Side-chain replacements in an antibody Fv directed at a lipoyl-binding domain

The starting design was an antibody Fv modelled with its heavy-chain loops against a lipoyl-binding domain-containing protein from Actinomycetota. All structures and outcomes here were computed rather than measured, and real binding may differ.

Target sequence: MEEVFVPAVGMAMDNVVLLEWLKNPGDQVNAGDVIAIIETDKTTMDLTCETSGTLGAHRYAINSEVPAGQTIAVVLAPGESE

Starting design: VH: QVQLQESGPGLVKPSETLSLTCTVSGFSIRRALWHWVRQAPGKGLEWLGVINSEGKTVYNTPFTSRLTISVDTSKNQFSLKLSSVTAADTAVYYCARMRHRPLDHWGQGTLVTVSS VL: EIVLTQSPDFQSVTPKEKVTITCRASQSVSDYLHWYQQKPDQSPKLLIKHASTLASGIPSRFSGSGSGTDFTLTINSLEAEDAATYYCQQSEDEILTFGQGTKLEIK

In silico complex, binder last:
């Protein structure tokens, strides 16, 4: 499975804010698809997946703070479960 | 089970460039910040610098003209180059992971001796 | 640069006794002060994060306290394996600094 996570783009590993989910649990996703949008101190950022598969559960709610480096969802291969 | 391992030459001649690589396993290098710290024999810890997943760096003030830290995400590695070395640069060099402020995992360290 | 000054530089202690090591910062670091243990010929190991939170796997005899400029590491009942050098380190500033170290030896 692939983990979709908040990359370590700051210099202190500060929290980001999850602004929007663009894909839902159970959706088929393709490599390069935008899964979510986050807000950093400076701007917004798209979080993409690198593999194709089925999107698993949303691990964070919209408008919640997410620690940098944390997984927000997974992309599952056929037959995988979380 | 994150593991960090420093590698590179243990002996460097004065005026040459010290070059080390830290190989990270069991953890994606994009998910943390990565530091170099050194310790001269019998001395305390000296922070050298940090790199983030975008390749942005911060260096300790004495090293700004000689130090380059770089990251290779495809190899899950980050590296240190320290130019124009002298005997004062003889030390054990550690790589370390930073998550949420502390340096929570350290490599075993590698001794680099600067000698003719 | 934020200077961290530890006290004492060296202490020889008896097992089972309480040990206190202090770290004073030249300016406020809030609670972004961390403690490391380094045994001879080993890498440093994180003991305490954010002034007072025990790192994973660290025995409860270790504790930390303080905020701002004055911080304390306490070992409540010293064990022989605690012989090591202890460092404080601040991460308030983007340039990190360590204290000079406190070496503990067993009598």
């Amino acid at each position: 499975m692939e983990e979709v996570f908040v990359p370590a783009v700051g210099m202190a590993m500060d929290n980001v804010v999850l602004l929007e989910w663009l894909k839902n649990p159970g959706d088929q996703v393709n490599a390069g698809d935008v899964i979510a949008i986050i807000e950093t101190d400076k701007t917004t950022m798209d979080l993409t997946c690198e593999t194709s598969g089925t999107l698993g559960a949303h691990r964070y709610a919209i408008n919640s703070e997410v620690p940098a480096g944390q997984t927000i969802a997974v992309v599952l291969a056929p037959g995988e479960s979380e | 089970q994150v593991q960090l391992q420093e590698s590179g030459p243990g002996l460097v001649k004065p005026s040459e460039t010290l070059s080390l690589t830290c190989t990270v396993s069991g953890f994606s290098i994009r998910r943390a910040l990565w530091h170099w710290v050194r310790q001269a024999p019998g001395k305390g810890l000296e922070w050298l610098g940090v790199i983030n997943s975008e390749g942005k760096t911060v260096y300790n003030t004495p090293f700004t003209s000689r130090l380059t830290i770089s990251v290779d995400t495809s190899k899950n590695q980050f590296s240190l180059k320290l130019s124009s070395v002298t005997a004062a640069d003889t030390a054990v060099y550690y790589c370390a992971r930073m998550r949420h402020r502390p340096l929570d995992h350290w490599g075993q360290g590698t001794l680099v001796t600067v000698s003719s | 640069e934020i200077v961290l000054t530890q006290s004492p530089d060296f202490q020889s202690v008896t097992p089972k006794e309480k040990v206190t090591i202090t770290c004073r910062a030249s300016q406020s670091v809030s609670d972004y002060l961390h403690w490391y243990q380094q045994k001879p010929d080993q890498s440093p190991k994180l003991l305490i994060k954010h002034a007072s939170t025990l790192a994973s796997g660290i025995p409860s005899r270790f504790s930390g306290s303080g905020s701002g400029t004055d911080f304390t590491l306490t070992i409540n009942s010293l064990e022989a394996e605690d012989a090591a050098t202890y460092y404080c380190q601040q991460s308030e500033d983007e340039i990190l600094t360590f204290g000079q170290g406190t070496k503990l030896e067993i009598k």

Binder residues are marked HC (heavy chain) or LC (light chain), and numbering is sequential along each chain. In CDR-H1, HC Arg30 and Arg31 lay against a target strand bearing Glu3 and Phe5. CDR-H2 followed the adjoining target loop, whose Met11 was surrounded by HC Leu33, Val50, Asn52, Lys56 and Val58. Each design was made from, and compared with, the best so far, called the template.

The predicted consequence of HC Glu54→Arg + Arg101→Gly was a loss in binding. HC Glu54 had rested on target Val9, while HC Arg101 met target Ala12 and paired with Asp14. The variant could not be placed reliably, so the charge reversal and the removal of the salt bridge both remained possible causes.

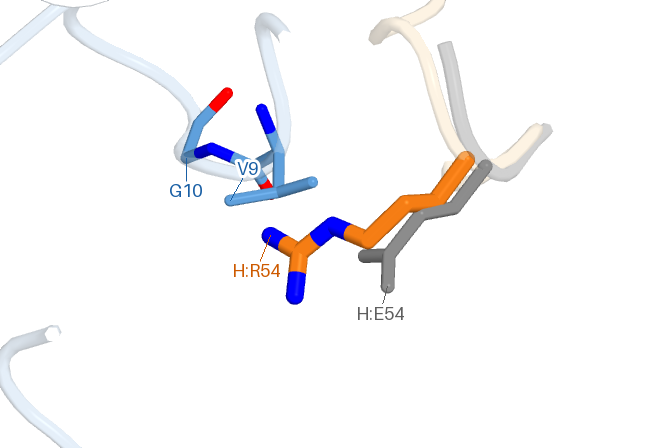
HC Glu54→Arg overlaid on the template's pose near target Val9 and Gly10, with the old side chain gray, the new one orange and target residues blue. Throughout, dashed lines are the polar contacts of just the one model drawn; only those that persist from model to model count as bonds in the text.

Next to the template, HC Ser53→Gly was predicted to bind worse. The serine had lain against target Ala8 and hydrogen-bonded to its backbone through both main chain and hydroxyl. No dependable pose emerged for glycine, which lacks a side chain and may have loosened CDR-H2.

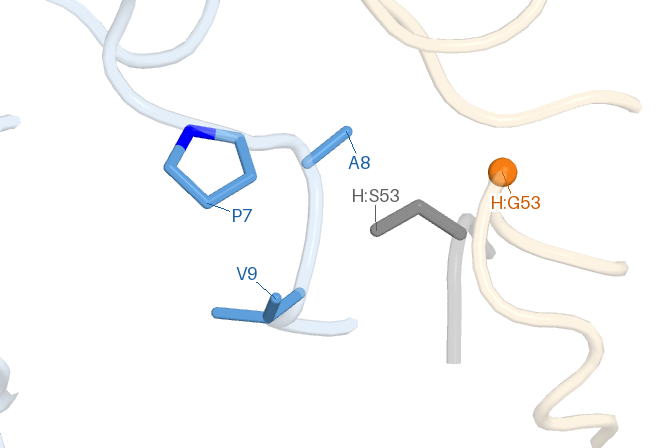
HC Ser53→Gly beside target Pro7, Ala8 and Val9.

Given HC Ser53→Tyr + Arg99→Thr, the Fv was expected to bind far better, and this design became the template. The tyrosine traded serine's hydrogen bonds for packing across target Pro7, Ala8 and Val9, a nonpolar stretch suited to a ring. HC Arg99 had grazed target Met13, Ala68 and Gln70, whereas threonine grazed only Met13. Elsewhere, HC Ser28 reached target Phe5 and HC Asn52 bonded to the target Ala8 backbone, while HC Arg30 and Glu54 left target Glu50 and Val9, respectively. The ring's broader contact offered a plausible explanation, but neither replacement was tested alone.

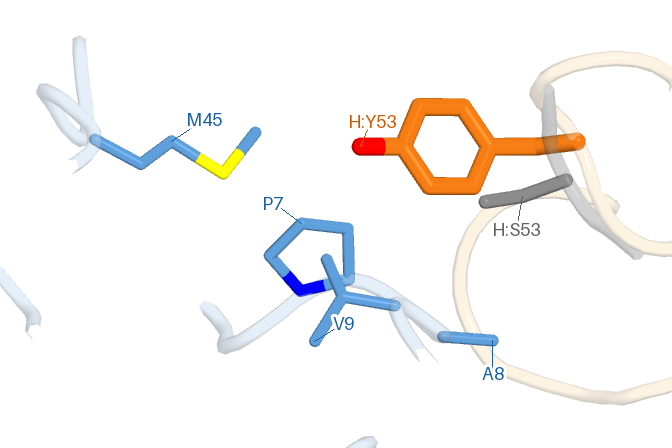
HC Ser53→Tyr with target Pro7, Ala8, Val9 and Met45.

HC Ser28→Pro improved modelled binding and was carried forward. Both residues leaned on target Phe5, so the contacts did not explain the gain. Proline may have stiffened CDR-H1 or offered the aromatic ring a less polar surface.

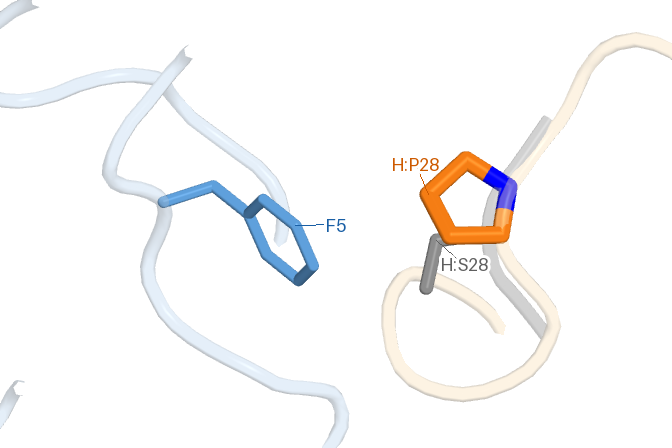
HC Ser28→Pro next to target Phe5.

With HC Arg30→Ile + Leu33→Trp, computed binding worsened greatly. HC Arg30 had covered target Phe5, shared a backbone hydrogen bond with Ala8 and, in this template, paired again with Glu50. HC Leu33 had fitted against target Met11 and Met13. Isoleucine cannot form a salt bridge and tryptophan may have crowded the methionines, but the complex was too uncertain to judge either effect.

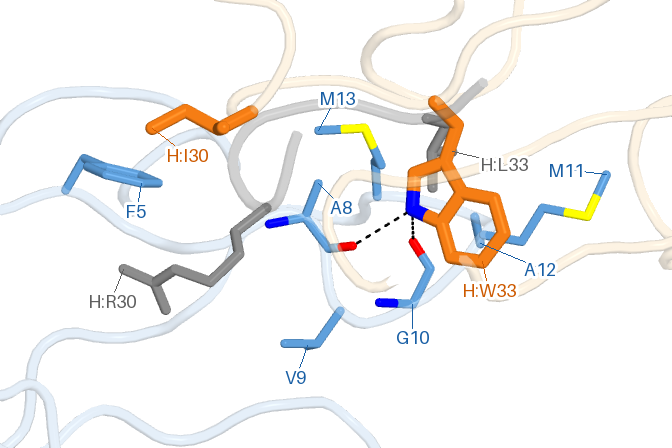
HC Arg30→Ile + Leu33→Trp with target Phe5 and the loop from Ala8 to Met13.

HC Leu33→Ser + Val50→Ile brought a large predicted loss. Serine exchanged leucine's packing on target Met11 and Met13 for a hydrogen bond to the Met11 backbone. HC Ile50 kept valine's contact with target Met11, and HC Asn52 lost its bond to target Ala8. A polar bond was probably poor compensation for uncovering the methionines, although the bulkier isoleucine may have contributed.

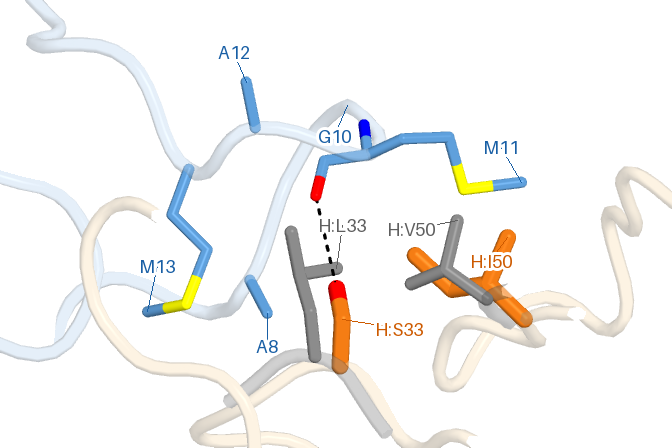
HC Leu33→Ser + Val50→Ile near target Met11, Ala12 and Met13.

Relative to the template, HC Arg30→Tyr + Asn52→Ile was predicted to bind far worse. The arginine had engaged target Phe5, Ala8 and Glu50, and the asparagine had bonded to the Ala8 backbone while touching Met11. The variant had no trustworthy pose. Removing either the charge or the hydrogen-bonding amide could have mattered.

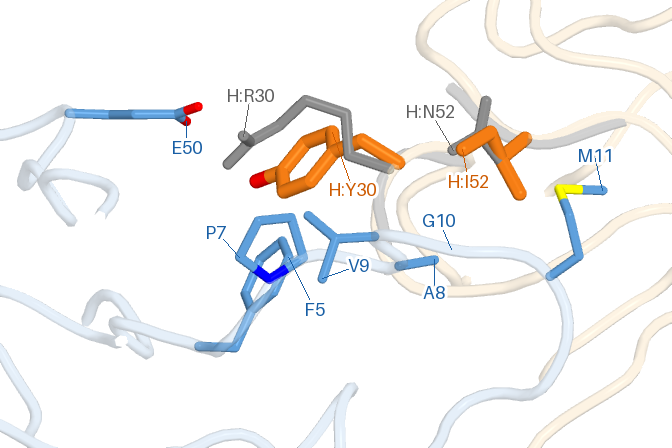
HC Arg30→Tyr + Asn52→Ile overlaid on the template's pose near target Phe5, Ala8, Met11 and Glu50.

An Fv given HC His100→Arg + LC Ser30→Asp was expected to bind about as well as the template, which was retained. In CDR-H3, histidine's hydrogen bond to target Gln70 gave way to one from arginine to the Ala68 backbone, apparently an even exchange. Neither residue at LC position 30, in CDR-L1, met the target consistently.

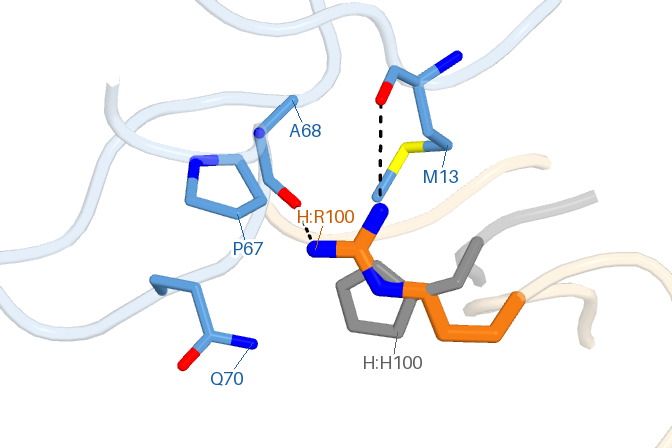
HC His100→Arg with target Met13, Pro67, Ala68 and Gln70.

HC Arg31→Phe + Tyr53→Trp sharply reduced modelled binding. HC Arg31 had formed a salt bridge with target Glu3, packed against Phe5 and Gly69, and hydrogen-bonded to Thr71 and the Gly69 backbone. Phenylalanine can supply none of those polar links. Without a reliable placement, it was unclear whether tryptophan could follow tyrosine along target Pro7 to Val9.

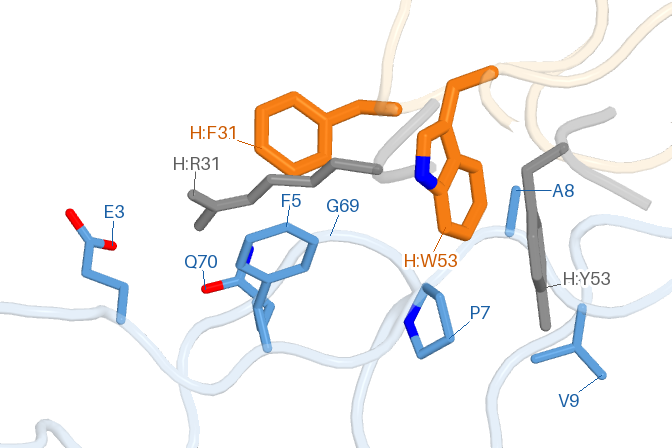
HC Arg31→Phe + Tyr53→Trp near target Glu3, Phe5, Pro7 to Val9, and Gly69.

With HC Tyr53→Phe + Lys56→Glu, computed binding improved, and both replacements were kept. Phenylalanine covered target Pro7, Ala8 and Val9 as tyrosine had, suggesting that the hydroxyl was dispensable. HC Lys56 had rested on target Met11 but close to the like charge of target Lys42, whereas glutamate only brushed Gly10, Met11 and Lys42. Relief of that repulsion was a likely contributor, although the two replacements were not separated.

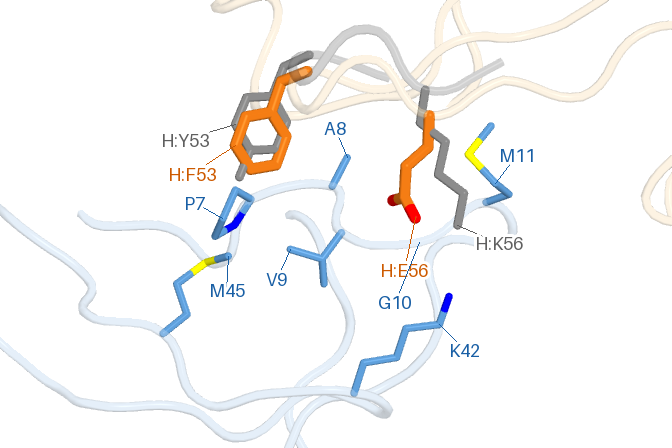
HC Tyr53→Phe + Lys56→Glu with target Pro7 to Met11, Lys42 and Met45.

The predicted result of HC Arg31→Lys was a large loss. Lysine preserved the salt bridge with target Glu3, the contact with Phe5 and the hydrogen bond to Thr71, but lay against Gly69 without bonding to its backbone. Positive charge alone thus seemed insufficient, perhaps because arginine's branched guanidinium group can reach more partners at once.

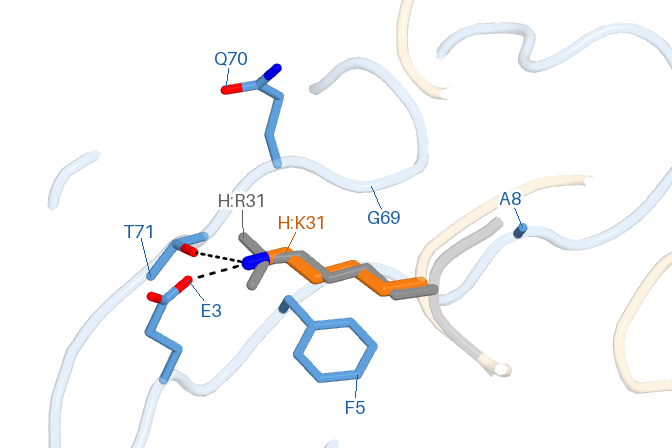
HC Arg31→Lys among target Glu3, Phe5, Gly69 and Thr71.

Compared with the template, LC Leu96→Pro was predicted to bind about equally well, and it was not adopted. This CDR-L3 position made no lasting contact with the target before or after, consistent with the lack of effect.

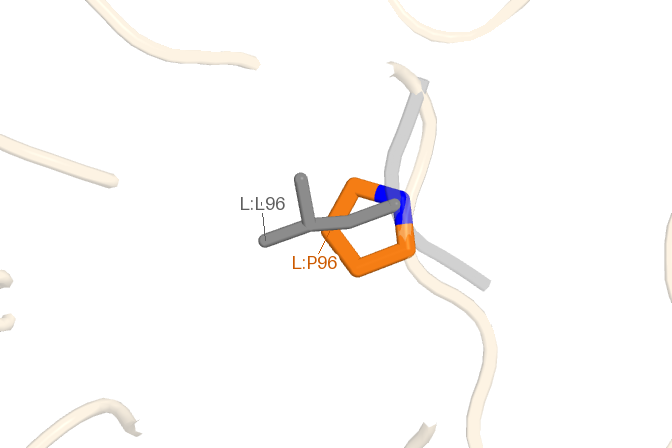
LC Leu96→Pro, with no target residue near enough to be drawn.

Given HC Thr99→Tyr, the Fv was expected to bind better, and this design became the template. Threonine had only skimmed target Met13, whereas tyrosine packed against Met13 and Gly69 and hydrogen-bonded to the Gly69 backbone. Its CDR-H3 neighbour, HC His100, also gained packing on target Met13 and a bond to the Ala68 backbone. The ring probably filled space that threonine had left open.

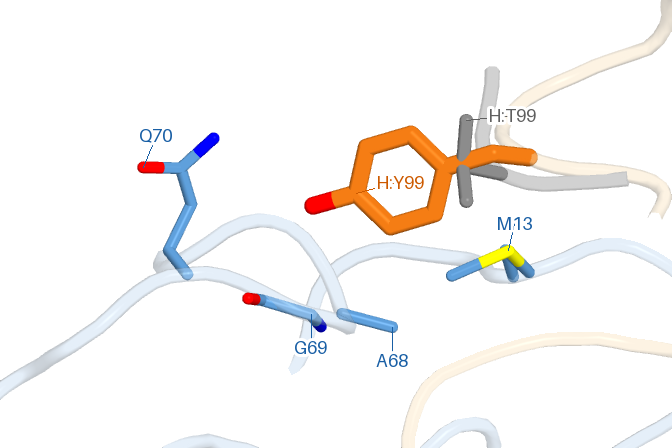
HC Thr99→Tyr with target Met13, Ala68, Gly69 and Gln70.

HC Arg31→Phe + Val50→Ile greatly reduced modelled binding, and no convincing complex was obtained. Loss of arginine's polar links to target Glu3, Gly69 and Thr71 was the likelier cause, given the result with lysine. Crowding where HC Val50 had met target Met11 could not be excluded.

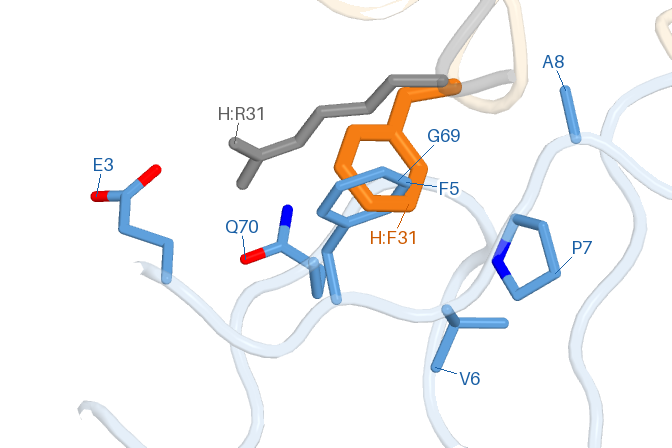
HC Arg31→Phe overlaid on the template's pose near target Glu3, Phe5 and Gly69.

With HC Ala32→Val + Glu56→Tyr, computed binding worsened severely. HC Ala32 had lightly touched target Ala8 and Met13, and in this template HC Glu56 formed a salt bridge with target Lys42. Tyrosine would forfeit that pairing and valine may have been too bulky, but the pose was too doubtful to distinguish these effects.

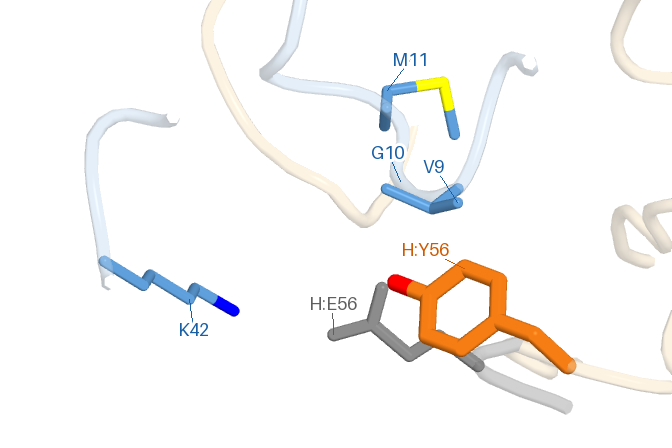
HC Glu56→Tyr beside target Val9, Gly10, Met11 and Lys42.

HC Glu54→Arg + His100→Trp led to a predicted loss. Like glutamate, arginine only grazed target Val9 and Met45, and it no longer reached Gly10. Tryptophan kept histidine's contacts with target Met13 and Ala68 and added Pro67, while HC Leu33 gained target Ala12. These contacts did not explain the decline. Both designs containing HC Arg54 fared worse, but neither isolated it.

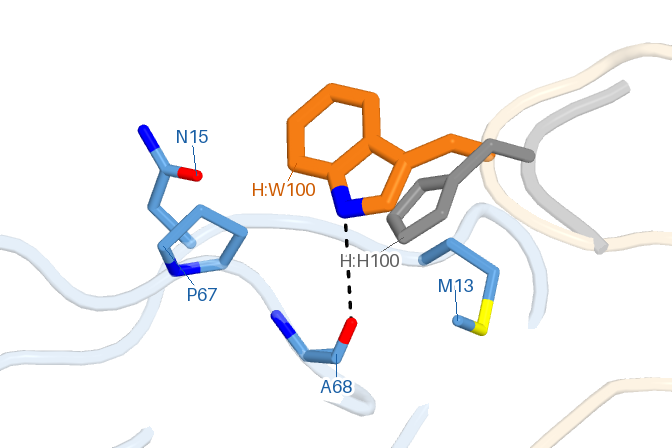
HC His100→Trp with target Met13, Asn15, Pro67 and Ala68.

Next to the template, HC Arg31→Asn was predicted to bind far worse, and its placement was uncertain. Asparagine is neutral and was probably too short to span target Glu3, Phe5, Gly69 and Thr71 as arginine had.

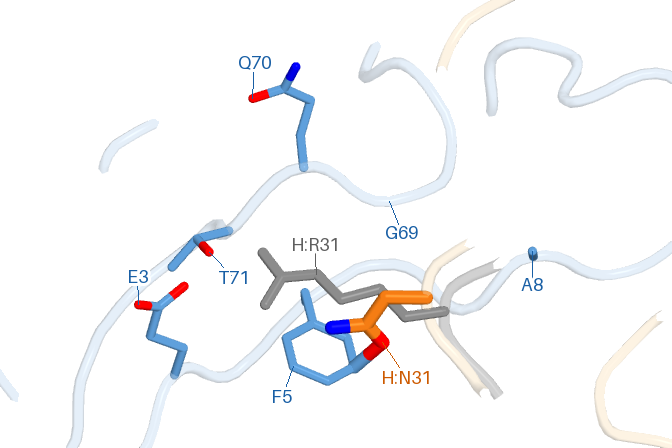
HC Arg31→Asn near target Glu3, Phe5, Gly69 and Thr71.

The best design of the series differed from the start by HC Ser28→Pro + Ser53→Phe + Lys56→Glu + Arg99→Tyr. It was predicted to bind far better than the starting design, with a confidently modelled interface.

Final design: VH: QVQLQESGPGLVKPSETLSLTCTVSGFPIRRALWHWVRQAPGKGLEWLGVINFEGETVYNTPFTSRLTISVDTSKNQFSLKLSSVTAADTAVYYCARMYHRPLDHWGQGTLVTVSS VL: EIVLTQSPDFQSVTPKEKVTITCRASQSVSDYLHWYQQKPDQSPKLLIKHASTLASGIPSRFSGSGSGTDFTLTINSLEAEDAATYYCQQSEDEILTFGQGTKLEIK

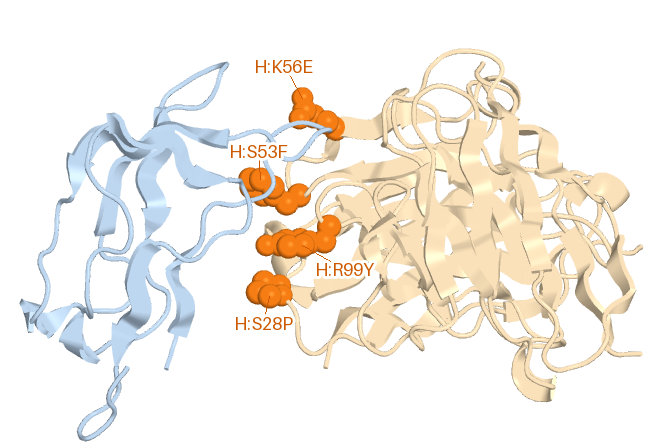
The final complex, with the target pale blue, the binder pale orange and side chains that differ from the start as orange spheres.

The predictions favored an interface carried by the heavy chain. The clearest requirement was arginine at HC 31, linking target Glu3, Phe5, Gly69 and Thr71, with HC Pro28 and Arg30 also covering target Phe5. Nonpolar HC Leu33, Val50 and Val58 surrounded target Met11, and HC Asn52 bonded to that loop's backbone. The preferred designs placed a phenyl ring at HC 53 over target Pro7 to Val9, an acid at HC 56 opposite target Lys42, and tyrosine at HC 99 against target Met13 and Gly69. The predictions argued against replacing HC Arg31, even with lysine, and against glycine at HC 53. On the weaker evidence of paired replacements, they also disfavored serine or tryptophan at HC 33, isoleucine at HC 50, arginine at HC 54 and the removal of HC Arg30.